# Side-chain replacements in a minibinder against an ankyrin repeat protein

A phenylalanine lay at the junction of two very different surfaces on the target, an ankyrin repeat domain-containing protein from Oscillospiraceae. On one side were helical leucines and other phenylalanines, and on the other a loop rich in aspartate.

Target sequence: MNRSYDEYNYTLSKRELEELKFLFISDDVDYNDTDSNGLTFLLTAIESADFVEQDGVLKPDKRSVDFIKWLIAQGSDVNFPADKKPLQYAIKCEEEISRRKGKACDMSEILLLLRESGADSTGLDELIDGGFSARVKL

Starting binder sequence: MSERERRQRLQKLILFRIFMEAPRIAGTAEEIIELIERRIEELPPEVKEDVDPEFVERLLRILRRR

Folding the sequences together gives this model.
């Protein structure tokens, strides 16, 4: 059995993520602020997602999915910034992680979450094998 | 929005990025905290002068109970 998931893939515990949520609320952060590279809290959370390995495939850790969902619930715009949309960014992250780790990364749970929250997928059905909508079961 | 307010908001996003990346590199809470402190110290002076030390302390406190 492969154990790479257990050694260094945990960044924050569920408790630590709950404390971070409390800090964001108490500090009244702007959930749609951008840095000089156009990154938001939502894009950073997508890029920094933890993964578990299931049958040789990396899938997002439930804690990361929950934190992304929470950011959206706080008002993170799933179509902002316009030139770096979260759905397209997540697909880019999926490809980069697969290349870096040398194994398949399947971020479908995050992609579905973004789509269910209103992320624009215009043009993706034409660019992705099998169509984007078929992949995320919309 | 004033330039100061924008710099203060940008800092929290930069700090969040540092906070999310450090646990992937370091192993113990003490090592993670030291890495975070070092990366904050390495920020450009104009960014670093507007860092809110209370916000940093609250972030680091999350890790001290690890």
């Amino acid at each position: 059995m492969n154990r790479s998931y257990d050694e260094y893939n945990y960044t924050l515990s569920k408790r630590e993520l709950e404390e971070l949520k409390f800090l964001f609320i108490s500090d009244d952060v702007d959930y749609n602020d951008t840095d000089s590279n156009g990154l938001t809290f939502l894009l950073t959370a997508i890029e920094s997602a933890d993964f578990v390995e299931q049958d040789g495939v990396l899938k997002p850790d439930k804690r990361s999915v929950d934190f992304i969902k929470w950011l959206i619930a706080q008002g993170s715009d799933v179509n902002f910034p316009a030139d770096k949309k979260p759905l397209q960014y997540a697909i880019k992250c999926e490809e980069e992680i697969s290349r870096r780790k040398g194994k398949a990364c399947d971020m479908s749970e995050i992609l579905l979450l973004l789509r269910e929250s209103g992320a624009d997928s215009t043009g993706l059905d034409e660019l992705i094998d099998g169509g984007f909508s078929a992949r995320v079961k919309l | 929005m004033s330039e100061r307010e924008r710099r203060q908001r940008l800092q929290k996003l930069i700090l969040f990025r540092i906070f999310m990346e450090a646990p992937r590199i370091a192993g113990t809470a003490e090592e993670i905290i030291e890495l975070i402190e070092r990366r904050i110290e390495e920020l450009p002076p104009e960014v670093k002068e507007d860092v809110d030390p209370e916000f940093v302390e609250r972030l680091l406190r999350i890790l001290r109970r690890r």

All structures were computed, and each effect described reflects how a predicted interface was rated, not a measurement.

The 66-residue minibinder faced the target with helices 1 and 4. Helix 1 met that phenylalanine, target F41, and the acidic loop, while helix 4 lay along target E16 to D27. Each mutant was made from, and compared with, the best design up to that point, called the baseline.

## I62H

Binder I62, on helix 4, rested against target E16, E19 and L20. With histidine in its place, the mutant came out far behind in the prediction. No reliable binding arrangement emerged, so new contacts could not be assigned. A polar, flat ring probably substituted poorly for the branched hydrocarbon beside target L20.

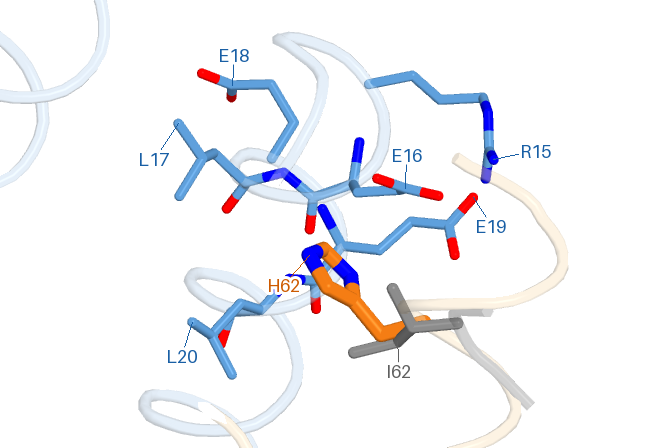
I62H overlaid on the earlier pose near target E16, E19 and L20, with the old side chain gray, the new one orange and target residues blue. These views use one predicted model apiece and draw its polar contacts as dashes; the description keeps to bonds found in a majority of the models.

## I62M

The same isoleucine, lying on target E16, E19 and L20, was next replaced with methionine. This mutant underperformed badly in silico, and its placement was uncertain. Since methionine is also nonpolar, the site seemed to need isoleucine's compact, branched shape as well as its hydrophobicity.

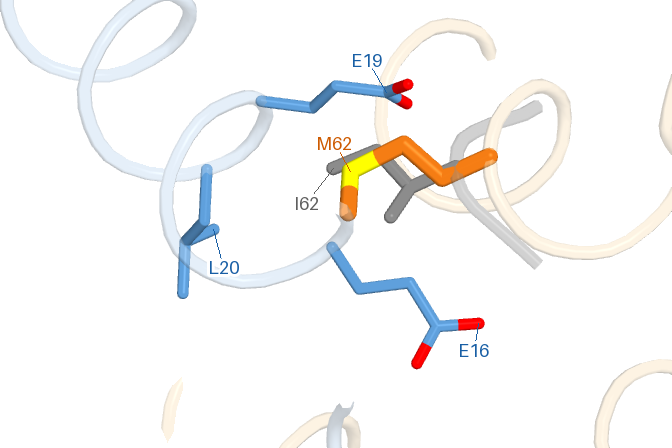
I62M superimposed on the earlier pose beside target E16, E19 and L20.

## F16M

Methionine replaced binder F16, which reached from helix 1 into a pocket lined by target L20, F24, F41, T44 and F67. The modelled interface deteriorated sharply, leaving no well-defined complex. A thin, flexible chain presumably could not fill this aromatic pocket as a rigid ring did.

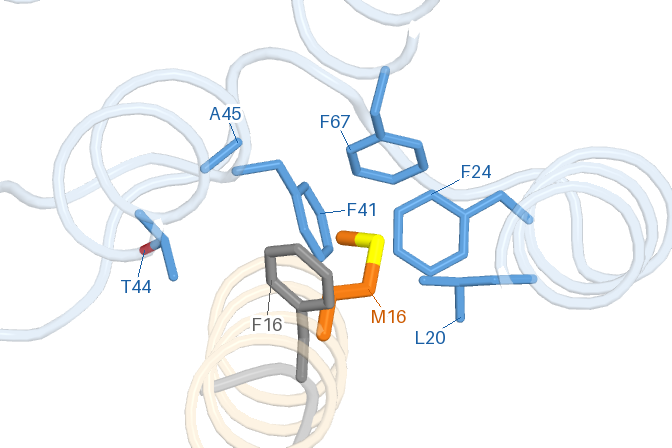
F16M overlaid on the earlier pose among target L20, F24, F41, T44 and F67.

## L10R+F55L

Two replacements were combined: binder L10 on helix 1 had touched target D35, and binder F55 on helix 4 had covered target L23 and D27. Together they were expected to reduce affinity greatly. The binder could not be placed with confidence, and this mutant alone could not show whether the added charge, the missing ring or both were responsible.

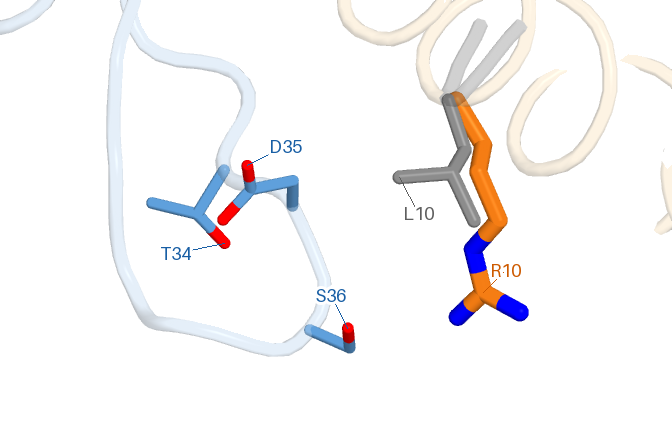
L10R from the double mutant, laid onto the earlier pose near target T34, D35 and S36.

## L13P

Binder L13, on helix 1, contacted target T34, D35, T40 and F41 before its replacement with proline. The mutant outperformed the starting design in silico by a wide margin and became the baseline.

P13 sat against target D33, T34, D35 and F41. Binder I14 gained contact with target D35, binder M20 reached target T44, and binder L10 shifted from target D35 to D33. Proline often disrupts helices, but here its compact ring may have let helix 1 settle closer to the loop.

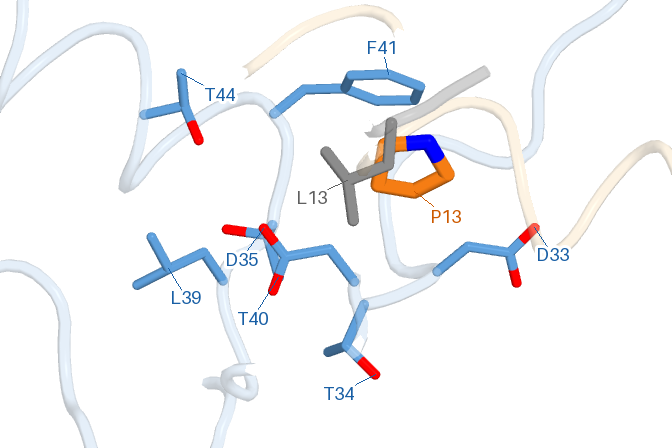
L13P beside target D33, T34, D35, T40 and F41.

## R39K

Lysine replaced binder R39, a helix 2 residue with no consistent target contact. The prediction was essentially unchanged, and the replacement was not kept. Lysine likewise found no lasting partner, as might be expected for an exchange of like charges outside the interface.

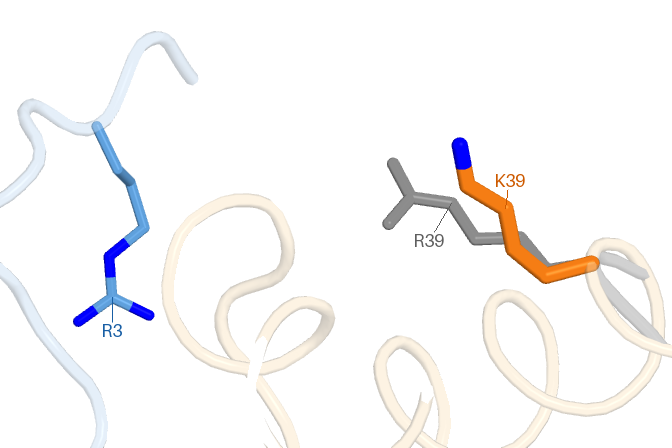
R39K shown with target R3.

## R58I

Binder R58, on helix 4, leaned on target L23 and hydrogen-bonded to target S26. Replacing it with isoleucine was expected to hurt severely. The binder adopted a different pose, with I58 against target D33, T34 and F41. Isoleucine's side chain cannot donate a hydrogen bond, so losing the link to target S26 may have helped unseat the original arrangement.

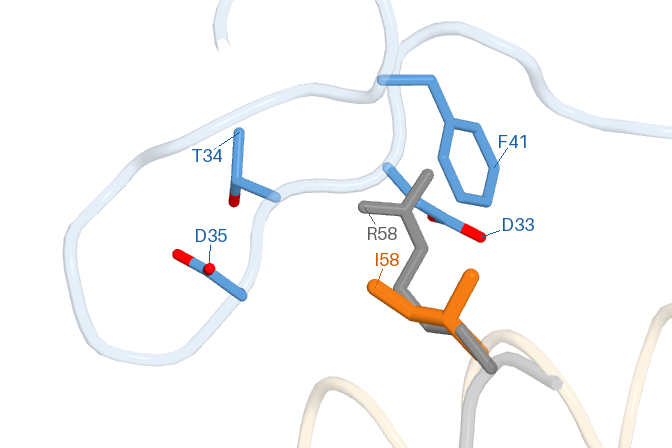
R58I near target D33, T34 and F41, with the old binder laid onto the new pose.

## R9M

On helix 1, binder R9 was replaced with methionine. The arginine had lain against target D30 and formed salt bridges with target D30 and D33. The mutant fell far behind in the prediction and had no dependable docking geometry. Removing a positive charge beside the acidic loop was the likely cause.

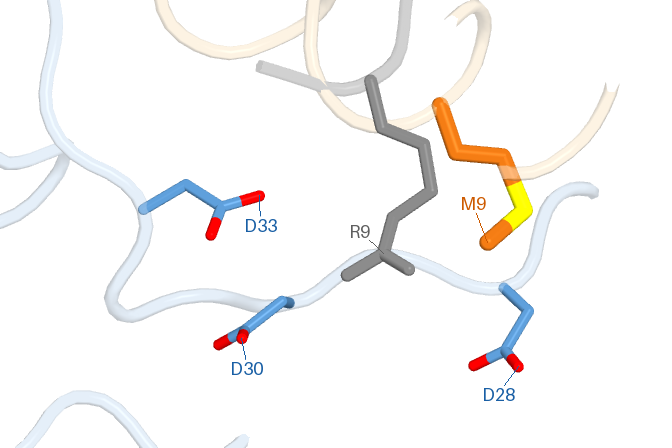
R9M with target D28, D30 and D33.

## F16M with P13 present

Binder F16, still enclosed by target L20, F24, F41, T44 and F67, was changed to methionine in the proline-containing baseline. Once again the modelled interface deteriorated greatly, and no trustworthy pose remained. The gain from L13P evidently did not make the aromatic ring dispensable.

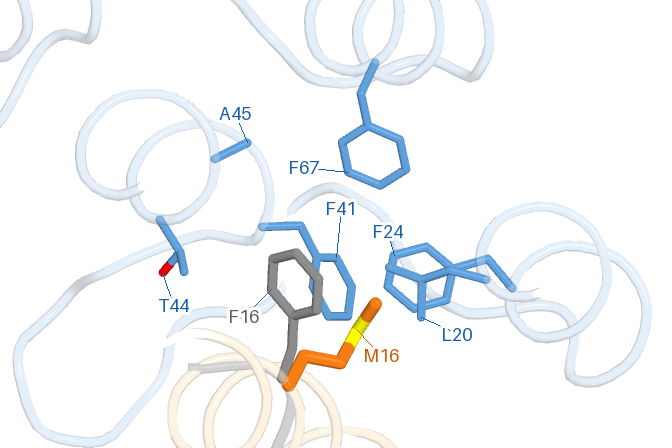
F16M superimposed on the earlier pose amid target L20, F24, F41, T44 and F67.

## F55H

Histidine replaced binder F55, whose ring lay across target L23 and D27. This mutant underperformed heavily in silico, with its position on the target unresolved. Histidine retains a ring but is smaller and more polar, which suggested that target L23 needed broad nonpolar cover. The earlier mutant containing F55L was consistent with that reading.

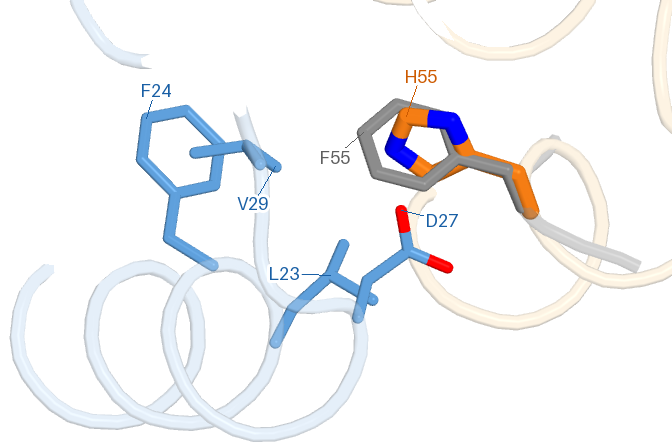
F55H overlaid on the earlier pose near target L23, F24, D27 and V29.

## P23R

Binder P23, late in helix 1, touched target T11. With arginine there, the mutant came out about level with the baseline, and proline was retained.

R23 hydrogen-bonded to target N9 and the backbones of target Y10 and S48, contacted target L12, and formed a salt bridge with target D50. Meanwhile, binder M20 left target L12, and binder R24 and R66 lost hydrogen bonds to the target backbone. The gains and losses may have cancelled.

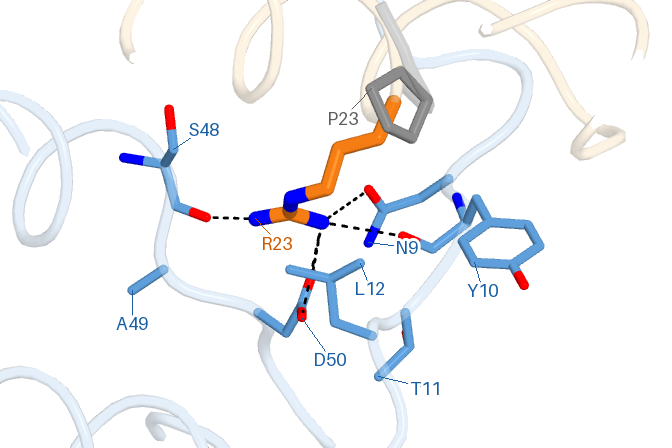
P23R among target N9, Y10, T11, L12, S48 and D50.

## L10R

Binder L10, now resting on target D33, was changed to arginine on its own. The modelled interface improved, and L10R joined L13P in the baseline.

R10 only grazed target D33, T34 and D35, so general attraction to the acidic loop was a likelier explanation than a specific bond. Binder R17 gained contact with target L39 and T44, while binder P13 lost target T34. The result cast suspicion on F55L in the earlier double mutant, although that design also lacked P13.

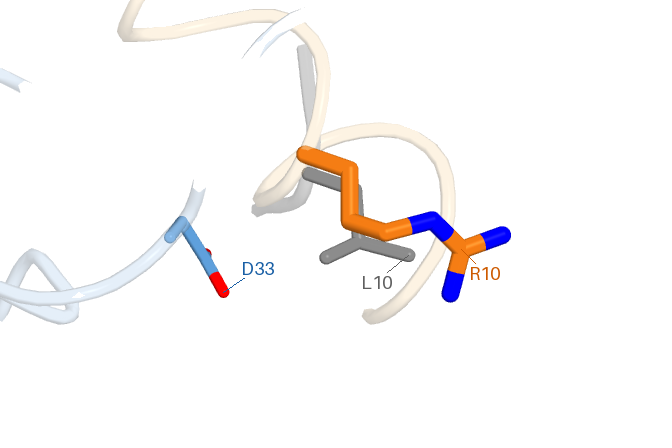
L10R next to target D33.

## R58W

Tryptophan was placed at binder position 58, where arginine contacted target L23 and hydrogen-bonded to target S26. Predicted affinity fell steeply, and no convincing complex formed. With both a compact and a bulky hydrophobic residue faring poorly, the position appeared to depend on arginine's long stem and polar tip.

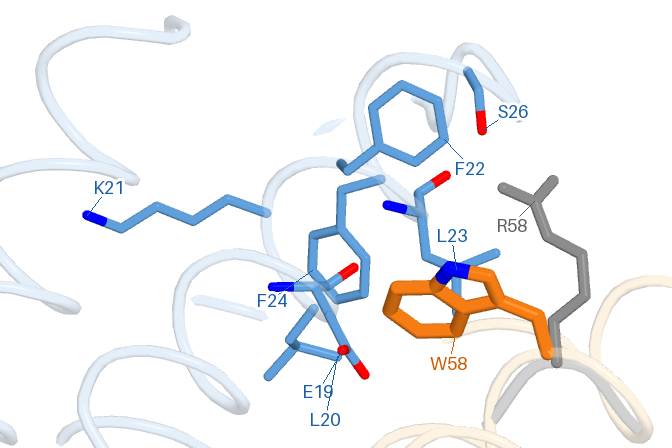
R58W laid onto the earlier pose near target E19, F22, L23 and S26.

## R24E

Binder R24, near the end of helix 1, lay against target S48. Reversing its charge with glutamate made little difference in silico, and the baseline stood. E24 merely brushed target T11 and S48, while binder P13 regained target T34. A positive charge at position 24 therefore seemed inessential in this design.

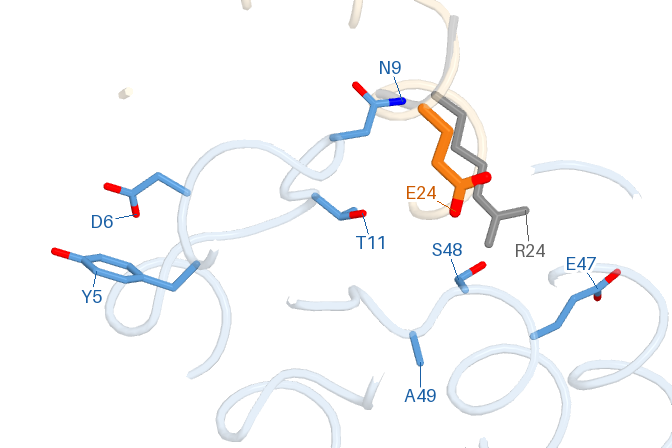
R24E with target T11, E47, S48 and A49.

## R24K+I25E

Lysine replaced binder R24, which touched target S48, and glutamate replaced binder I25, which had no persistent target contact. The pair came out ahead in the prediction, and both were carried forward.

K24 contacted target T11 and hydrogen-bonded to the backbones of target S48 and A49, whereas E25 had no steady partner. Binder E21 gained a hydrogen bond to target S48, and binder R10 a salt bridge with target D33, although binder R17 and M20 lost some packing. Helix 1 may have seated better overall, but neither replacement could be credited separately.

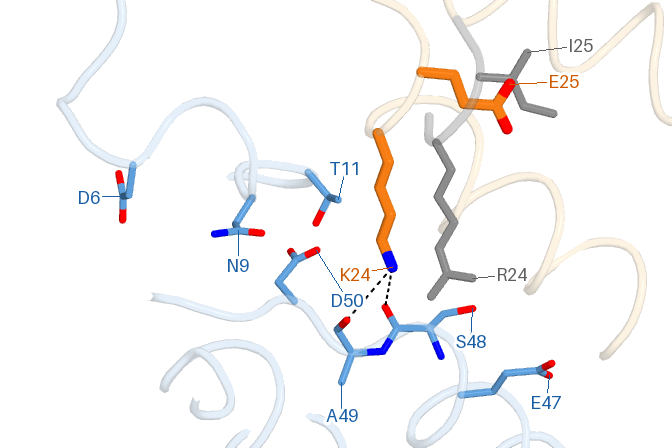
R24K+I25E near target T11, S48, A49 and D50.

## L63W

Binder L63, on helix 4, made only glancing contact with target L12 and E16. Its replacement with tryptophan was expected to reduce affinity and was not kept. W63 did settle against target T11 and L12, but binder R10 lost its salt bridge with target D33, and binder Q11 its hydrogen bond to the backbone of target S36. Accommodating the large ring may have shifted the binder away from the acidic loop.

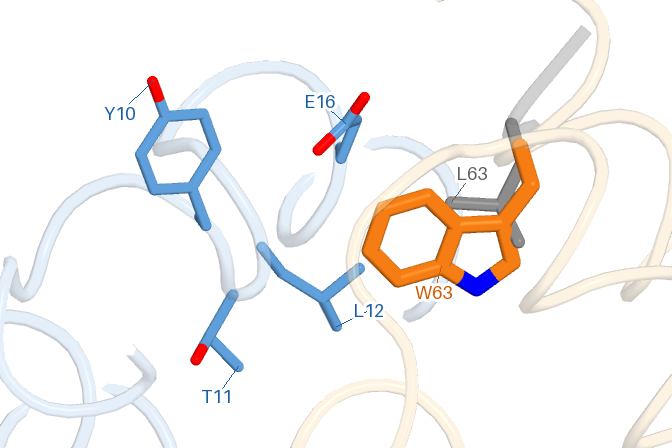
L63W beside target Y10, T11, L12 and E16.

## I14Y

Tyrosine replaced binder I14, which touched target D35 and hydrogen-bonded to it through the binder backbone. The mutant underperformed the baseline in silico. Y14 kept the packing but lost the hydrogen bond, and binder R10 lost its links to target D33 and T34. Despite added contacts from binder K12 and P13, the larger side chain probably disturbed the polar fit along the loop.

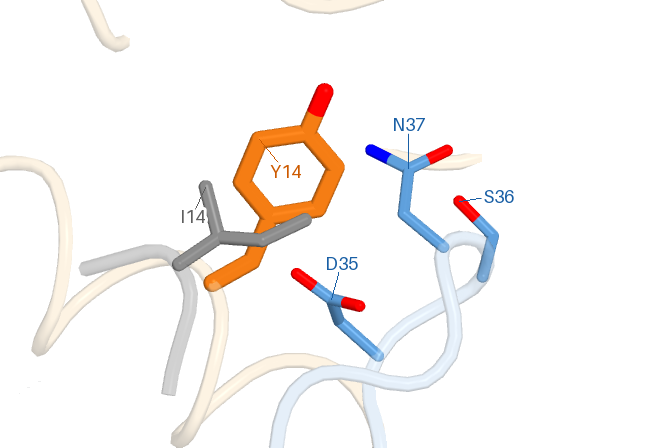
I14Y with target D35, S36 and N37.

## R10E

Binder R10 now formed a salt bridge with target D33 and a hydrogen bond to the backbone of target T34. When it became glutamate, the modelled interface deteriorated severely. E10 scarcely reached either residue, and binder Q11 lost its hydrogen bonds to target S36. Binder R9 gained salt bridges with target D30 and D33, but repulsion between the glutamate and the acidic loop probably outweighed them.

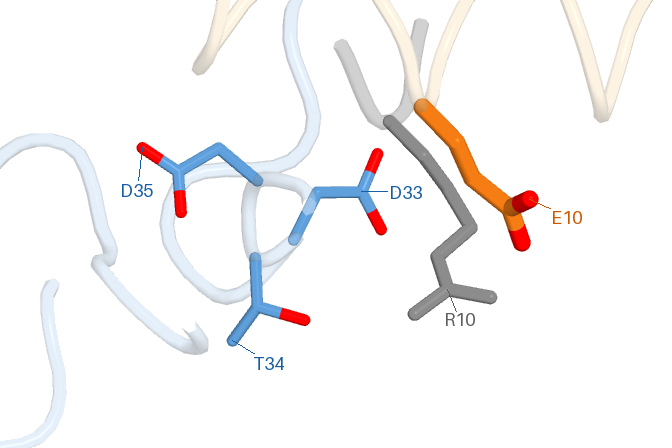
R10E beside target D33, T34 and D35.

## What the target favors in a binder

The best design was L10R+L13P+R24K+I25E, which far outperformed the start in silico and had a confidently predicted interface.

Final binder sequence: MSERERRQRRQKPILFRIFMEAPKEAGTAEEIIELIERRIEELPPEVKEDVDPEFVERLLRILRRR

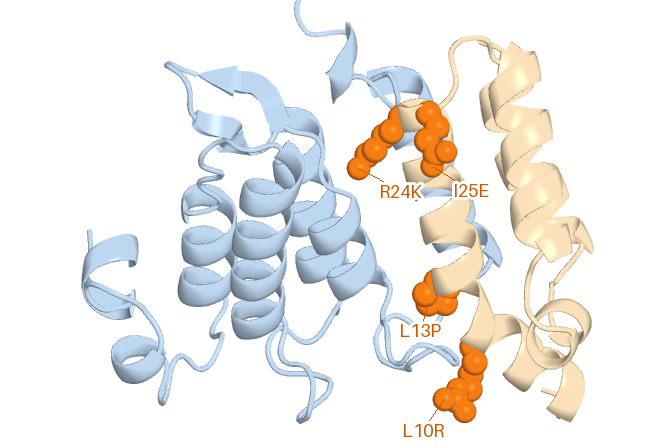
The final complex, with the target pale blue, the binder pale orange and side chains that differ from the start as orange spheres.

The predictions favored a closely fitted nonpolar center: phenylalanine at binder position 16 for the pocket around target F24, F41 and F67, phenylalanine at 55 over target L23, and isoleucine at 62 against target L20. Beside these, arginine was preferred at binder position 58, where it reached target S26.

Along the acidic loop, the models favored arginine at binder positions 9 and 10, proline over leucine at 13, and isoleucine over tyrosine at 14. Binder K24 and E25 were favored as a pair, while the replacements tested at 23 and 39 were neutral.

The binder changes predicted to hurt were flexible or polar substitutes in the nonpolar center, hydrophobic residues at 9 or 58, a negative charge at 10, and bulky rings at 14 or 63, even when new contacts appeared.